# Antibody Fv edits against Holliday junction resolvase

Target, Holliday junction resolvase: MIYQKIVINLEPKAQSRPRFARCGRGVVAYEKKEMRVWRAKCSELIEEAFRAEELMEGPLKIDVTFYILPPKYISSKKKLKEKLEAEEIFCDKKPDVDNYLKALLDSMTGVIFKDDGQVVECRARKLYSLKPRIEFEIKEMLDND

Starting Fv, numbered sequentially along each chain: VH: EVQLVQSGPELKKPGASVKVSCKASGYKFTHLRINWVRQAPGQGLEWMGWIYDKYDVSTYADDFKGRFVFSLDTSVSTAYLQISSLKAEDTAVYYCERRAGLANWGQGTLVTVSS VL: DIQVTQSPSSLSASVGDRVTITCITSTDDIGNLNWYQQKPGKVPKLLISGAYNLQPGVPSRFSGSGSGTDFTLTISSLQPEDVATYYCLQHGLEPDTFGQGTKVEIK

All structures and binding outcomes below were computed, not measured.

## Heavy-chain p.Phe29Lys and p.Tyr55Phe

Heavy-chain Phe29 (CDR-H1) packed against target Leu55 and Val111, while Tyr55 (CDR-H2) lay against target Arg36, Arg39 and Ala40 and hydrogen-bonded to Asp106. Relative to the starting sequence, the double mutant was predicted to bind better, and it became the parent sequence.

Lys29 hydrogen-bonded to the target backbone at Ala52, Glu53 and Val111, while Phe55 gave up the Asp106 bonds. A lysine amine suits exposed carbonyls in acidic surroundings, although this mutant could not separate the two edits.

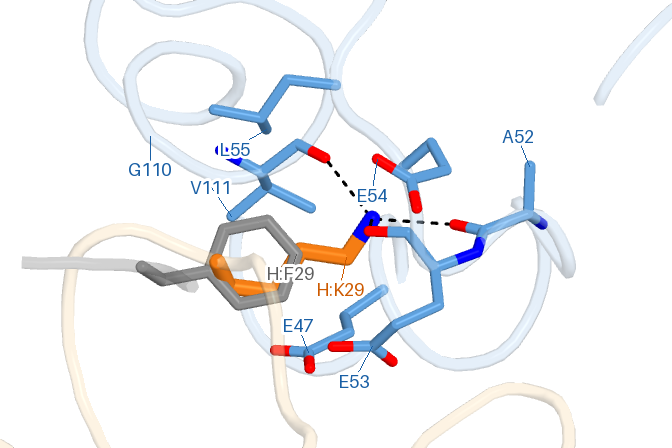
Heavy-chain p.Phe29Lys near target Ala52, Glu53 and Val111, with the old side chain gray, the new one orange and target residues blue. In every panel, a dashed line is a polar contact in that particular model; the description keeps to bonds found in a majority of the models.

## Light-chain p.His91Trp and p.Asp96Glu

In CDR-L3, light-chain His91 hydrogen-bonded to target Lys41 and Glu48, and Asp96 formed a salt bridge with Lys41. With both edits in place, the Fv was predicted to fall far short of the parent sequence, and they were discarded.

Trp91 rested against target Glu44 and Glu48 without hydrogen bonds. Glu96 lost the salt bridge, as did heavy-chain Arg99 with Glu44. A bulky ring may have disrupted this polar network.

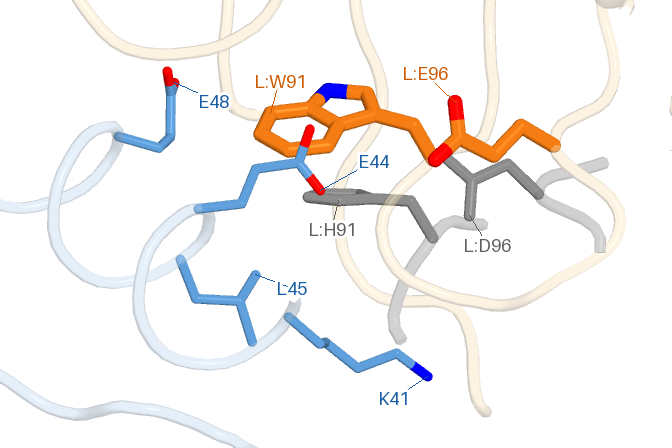
Light-chain p.His91Trp and p.Asp96Glu near target Lys41, Glu44 and Glu48.

## Heavy-chain p.Ala100Ser and p.Gly101Tyr

In CDR-H3, heavy-chain Ala100 touched target Glu47, and Gly101 shared a backbone hydrogen bond with it. In a word, predicted binding was better, and both edits entered the parent sequence.

Ser100 stayed against Glu47, while Tyr101 kept the backbone bond and added packing against target Arg51 and Ala52. The ring plausibly covered surface that glycine had left open, though serine may also have contributed.

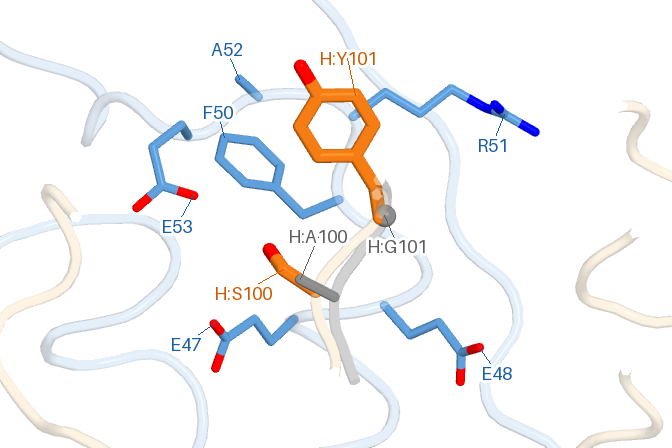
Heavy-chain p.Ala100Ser and p.Gly101Tyr near target Glu47, Arg51 and Ala52.

## Heavy-chain p.Thr30Lys and light-chain p.Asp96Glu

Heavy-chain Thr30 (CDR-H1) met target Gly110 through packing and a backbone hydrogen bond, and light-chain Asp96 paired with target Lys41. Predicted binding after these edits was essentially unchanged, so the parent sequence was retained.

Both replacements preserved those contacts. The tolerance of Glu96 here suggested that Trp91 had been the main liability in the earlier pair.

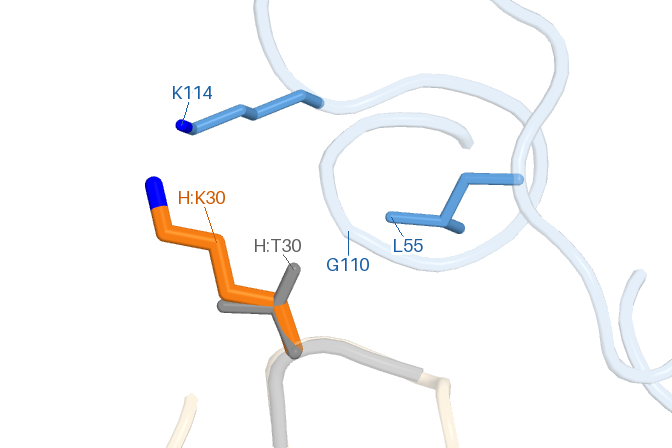
Heavy-chain p.Thr30Lys near target Leu55, Gly110 and Lys114.

## Heavy-chain p.Tyr52Val

Heavy-chain Tyr52 (CDR-H2) lay against target Ala40 and Ser43, hydrogen-bonding to the latter. The binding outlook for the mutant was likely neutral, and the edit was not kept.

Val52 only grazed Ala40, but heavy-chain Phe55 gained contact with Ser43, perhaps compensating for the missing ring.

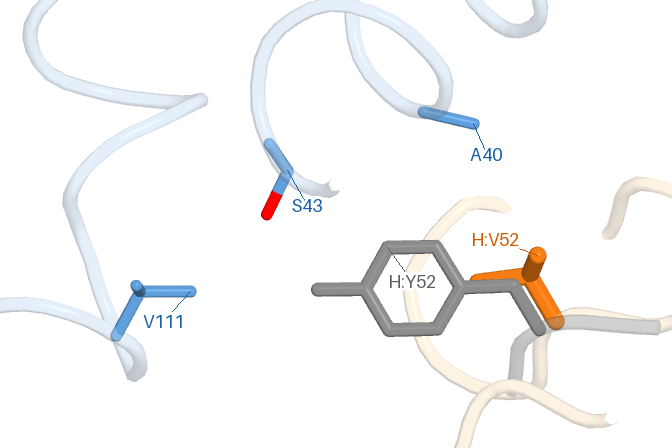
Heavy-chain p.Tyr52Val near target Ala40, Ser43 and Val111.

## Heavy-chain p.Arg33Tyr

Heavy-chain Arg33 (CDR-H1) packed against target Glu44 and formed a salt bridge with Glu47. Relative to the parent sequence, the mutant was predicted to bind about equally, and it was set aside.

Tyr33 lay against both glutamates. Its broad ring apparently made up for the lost charge pair.

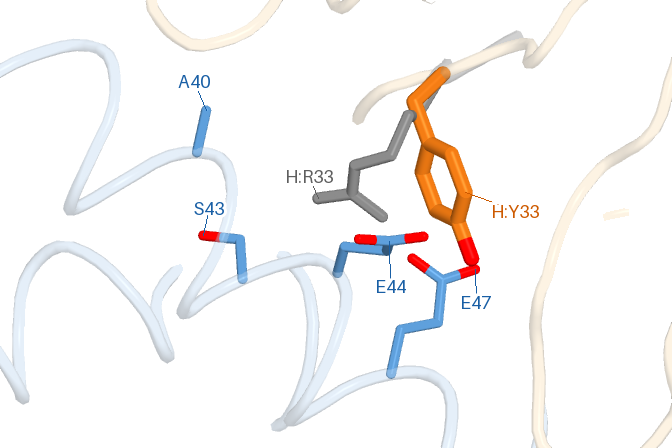
Heavy-chain p.Arg33Tyr near target Glu44 and Glu47.

## Heavy-chain p.Tyr52Phe and p.Asp56Ser

In CDR-H2, heavy-chain Tyr52 contacted target Ala40 and Ser43, while Asp56 only brushed Arg36. With both edits in place, the modelled Fv appeared to match the parent sequence, which was retained.

Phe52 kept the packing without the Ser43 hydrogen bond, and Ser56 remained peripheral. As with valine, the hydroxyl at position 52 seemed dispensable.

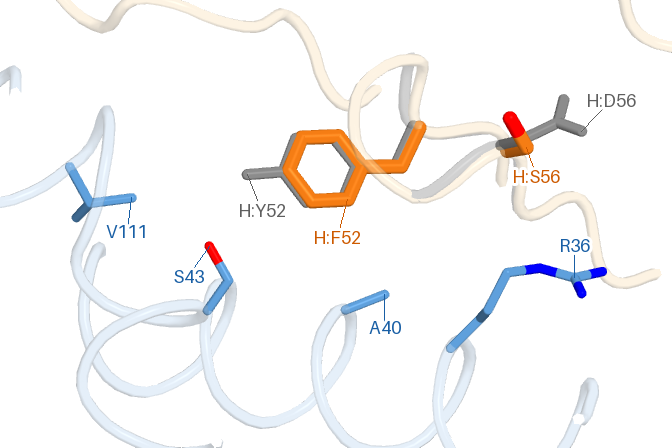
Heavy-chain p.Tyr52Phe and p.Asp56Ser near target Arg36, Ala40 and Ser43.

## Heavy-chain p.Lys29Tyr and p.Ser100Arg

Heavy-chain Lys29 bonded to the target backbone at Ala52, Glu53 and Val111, and Ser100 touched target Glu47. In short, predicted binding was far worse, and both edits were dropped.

Tyr29 made no stable contact, and heavy-chain Lys28 and Thr30 lost their backbone bonds to the target. Arg100 took over the Ala52 and Val111 backbone sites and formed salt bridges with Glu47 and Glu53. These gains apparently could not offset the loosening of CDR-H1.

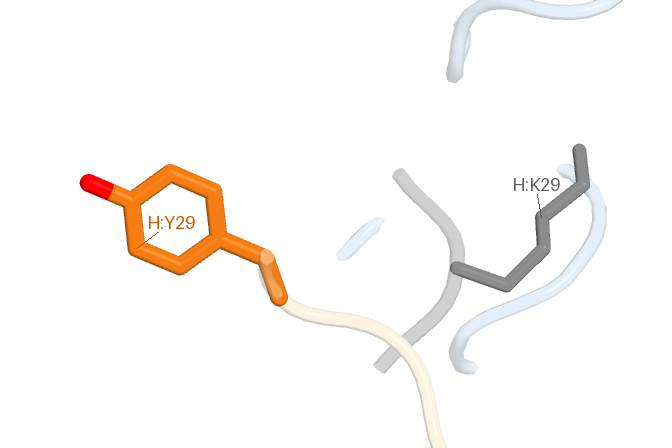
Heavy-chain p.Lys29Tyr, with the old binder laid onto the new pose and no target residue close enough to be drawn.

## Heavy-chain p.Tyr101Asp

Heavy-chain Tyr101 covered target Arg51 and Ala52 and shared a backbone bond with Glu47. Predicted binding after the edit was sharply reduced, and the parent sequence stood.

Asp101 scarcely reached those residues, and heavy-chain Lys28 lost its hold on target Glu53. The edit removed the ring and placed a carboxylate near several target glutamates, both plausible costs.

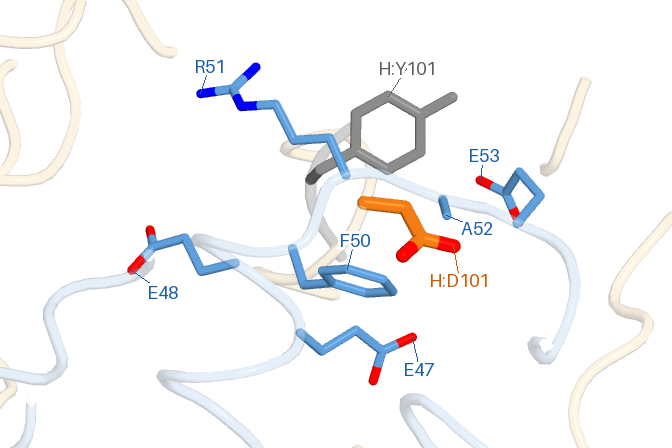
Heavy-chain p.Tyr101Asp near target Glu47, Glu48, Arg51 and Ala52.

## Heavy-chain p.Tyr27Trp and p.Tyr101Lys

Heavy-chain Tyr27 (CDR-H1) only grazed target Glu53, whereas Tyr101 engaged Glu47, Arg51 and Ala52. The computed binding outlook was strongly negative, and neither edit was kept.

Trp27 made no lasting contact. Lys101 reached target Arg51 and Glu53 but lost the Glu47 bond and Ala52 packing. Together with the aspartate result, this suggested that neither charge could replace the ring, although Trp27 may have shared the cost.

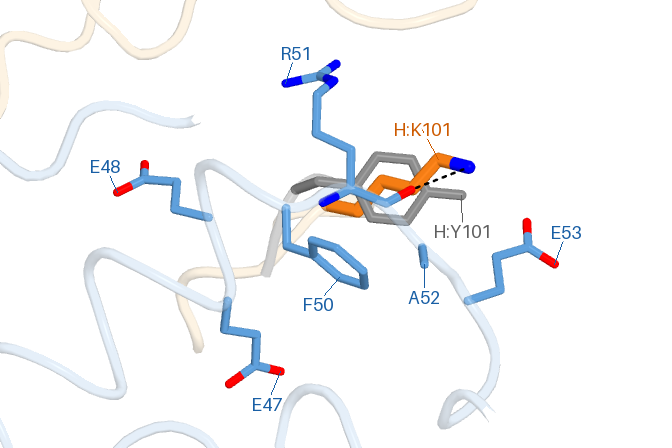
Heavy-chain p.Tyr101Lys near target Glu47, Arg51, Ala52 and Glu53.

## Heavy-chain p.Thr30His

Heavy-chain Thr30 rested on target Gly110, with a hydrogen bond between their backbones. Relative to the parent sequence, the mutant was expected to bind about the same, and it was not carried forward.

His30 kept the bond and also touched target Leu55 and Lys114. Threonine, lysine and histidine behaved alike, suggesting that this position worked mainly through its backbone.

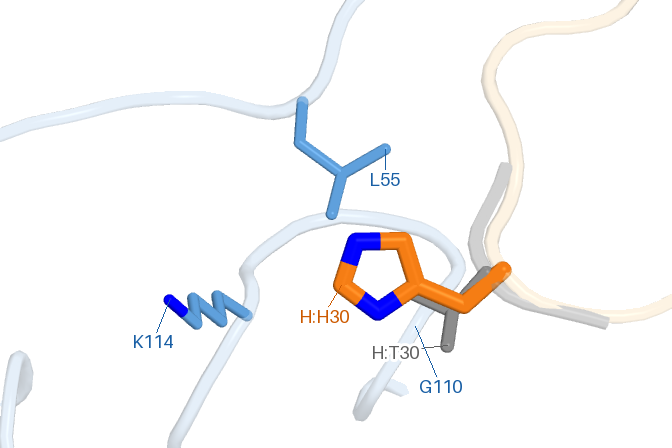
Heavy-chain p.Thr30His near target Leu55, Gly110 and Lys114.

## Heavy-chain p.Arg99Tyr and p.Tyr101Gly

In CDR-H3, heavy-chain Arg99 formed a salt bridge with target Glu44, and Tyr101 covered Arg51 and Ala52. With both edits in place, the Fv was predicted to underperform the parent sequence, which was retained.

Tyr99 and Gly101 only brushed target Glu47 and Glu48, respectively. The missing salt bridge, the missing packing or both could explain the decline.

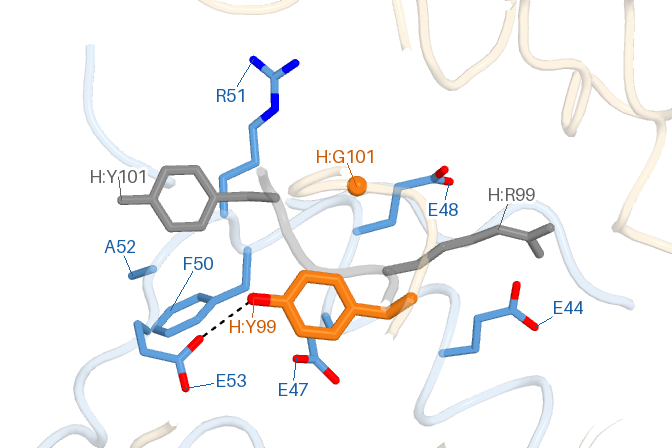
Heavy-chain p.Arg99Tyr and p.Tyr101Gly near target Glu44, Arg51 and Ala52.

## Heavy-chain p.Lys28Tyr and light-chain p.Glu94Asp

Heavy-chain Lys28 (CDR-H1) lay against target Glu53 and Glu54, its backbone bonding to Glu53. Light-chain Glu94 (CDR-L3) hardly touched target Lys41. In a word, predicted binding was worse, and the edits were discarded.

Neither new residue held a stable contact, and heavy-chain Lys29 lost its hydrogen bonds with Glu53. Removing a cation beside two glutamates was the likelier cause, though that edit was not tested alone.

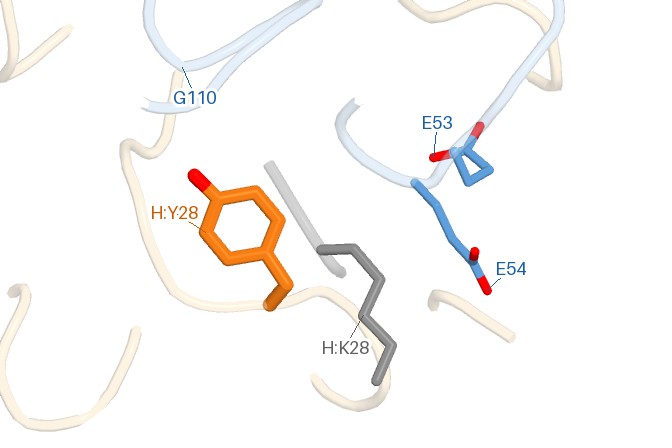
Heavy-chain p.Lys28Tyr near target Glu53, Glu54 and Gly110.

## Light-chain p.His91Gln

In the current parent sequence, light-chain His91 hydrogen-bonded to target Glu48. Predicted binding after the edit was improved, and this mutant became the parent sequence.

Gln91 bonded to both Glu44 and Glu48 and packed against target Leu45. Heavy-chain Asn35 also gained a bond to Glu44, and light-chain Leu93 reached target Leu10. The flexible amide probably bridged the two carboxylates more readily than a rigid ring could.

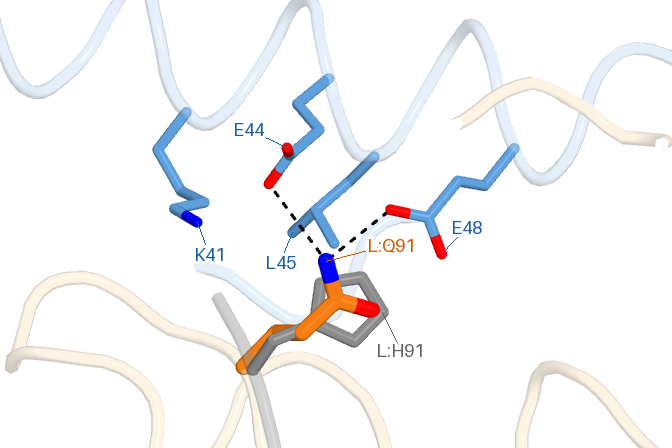
Light-chain p.His91Gln near target Glu44, Leu45 and Glu48.

## Light-chain p.Ile30Leu and p.Gln91Phe

Light-chain Ile30 (CDR-L1) only grazed target Asn9, while Gln91 linked target Glu44 and Glu48. The binding outlook for the pair was likely negative, and the parent sequence stood.

Leu30 gained packing and a backbone bond with Asn9. Phe91 lay against target Leu45 and Glu48 and bonded to Lys41 through its backbone, but lost both glutamate bonds. As with tryptophan, a large aromatic side chain probably left the carboxylates short of partners.

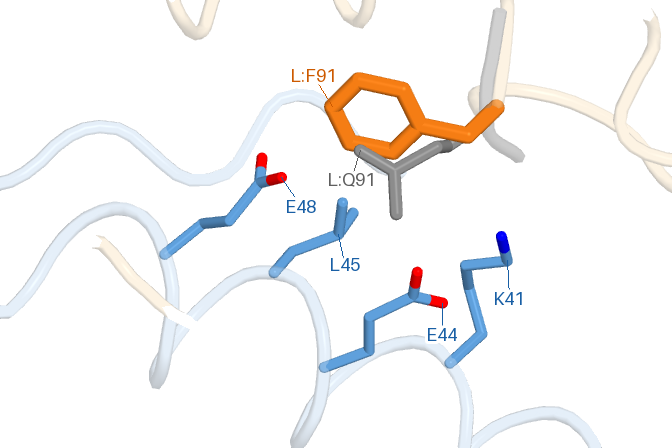
Light-chain p.Gln91Phe near target Lys41, Glu44, Leu45 and Glu48.

## Heavy-chain p.Arg33Pro and light-chain p.Gly92Asp

Heavy-chain Arg33 engaged target Ser43, Glu44 and Glu47, while light-chain Gly92 (CDR-L3) scarcely touched target Lys41. Relative to the parent sequence, the mutant was predicted to bind far worse, and it was dropped.

Pro33 made no stable contact, and Asp92 formed no salt bridge. Because tyrosine had been tolerated at position 33, lost packing or backbone strain seemed likelier than lost charge. The extra acid near a glutamate-rich surface may also have contributed.

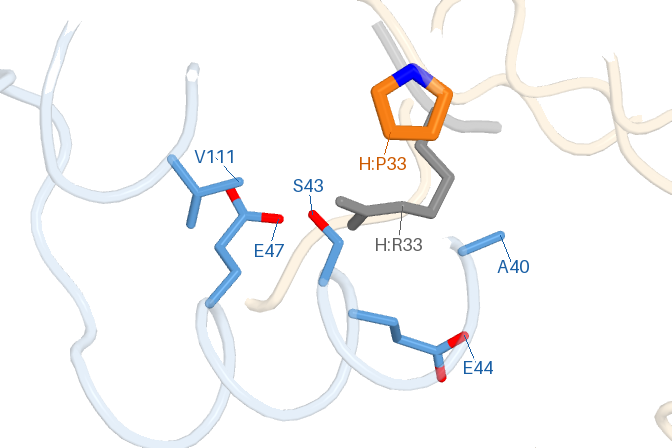
Heavy-chain p.Arg33Pro near target Ser43, Glu44 and Glu47.

## Heavy-chain p.Phe55Tyr

Heavy-chain Phe55 packed against target Arg39, Ala40 and Asp106, its backbone bonding to Arg36. With tyrosine restored, the modelled Fv appeared to match the parent sequence, so Phe55 stayed.

Tyr55 regained its hydrogen bonds to Asp106, perhaps merely replacing bonds to water. This neutral reversion pointed to Lys29 as the source of the first mutant's gain.

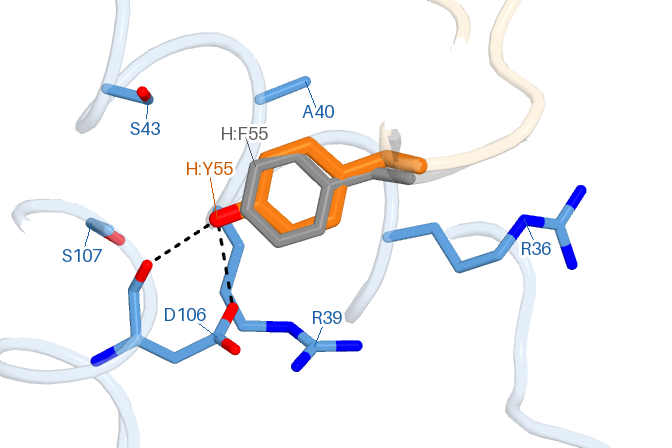
Heavy-chain p.Phe55Tyr near target Arg36, Arg39, Ala40 and Asp106.

## Final design

The best design carried heavy-chain p.Phe29Lys, p.Tyr55Phe, p.Ala100Ser and p.Gly101Tyr, with light-chain p.His91Gln. It was predicted to bind far better than the starting Fv, with a confidently modelled interface.

Final sequence: VH: EVQLVQSGPELKKPGASVKVSCKASGYKKTHLRINWVRQAPGQGLEWMGWIYDKFDVSTYADDFKGRFVFSLDTSVSTAYLQISSLKAEDTAVYYCERRSYLANWGQGTLVTVSS VL: DIQVTQSPSSLSASVGDRVTITCITSTDDIGNLNWYQQKPGKVPKLLISGAYNLQPGVPSRFSGSGSGTDFTLTISSLQPEDVATYYCLQQGLEPDTFGQGTKVEIK

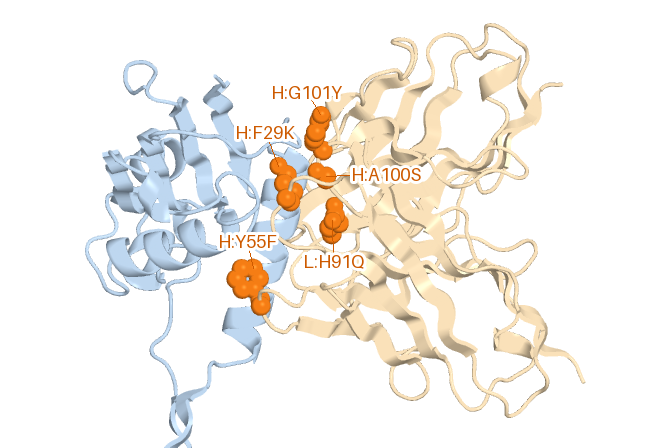
The final complex, with the target pale blue, the binder pale orange and side chains that differ from the start as orange spheres.

## What the predictions favored

The interface centered on the target helix bearing Glu44, Glu47 and Glu48, and on the loops around Glu53 and Val111. The predictions favored cations and hydrogen-bond donors there: heavy-chain Lys29 against the loop backbones, probably Lys28 beside it, and light-chain Gln91 between Glu44 and Glu48. Heavy-chain Arg98 and Arg99 and light-chain Asp96 supplied salt bridges, although their individual contributions were not established.

Packing was favored from an aromatic ring at heavy-chain position 101, over target Arg51 and Ala52, and from a long or broad side chain at 33. Heavy-chain positions 30 and 52 tolerated the replacements tried, and either phenylalanine or tyrosine served at 55.

The predictions disfavored charged residues at heavy-chain position 101. On the evidence of paired edits, they also argued against tyrosine at heavy-chain 28 or 29, proline at heavy-chain 33, and tryptophan or phenylalanine at light-chain 91.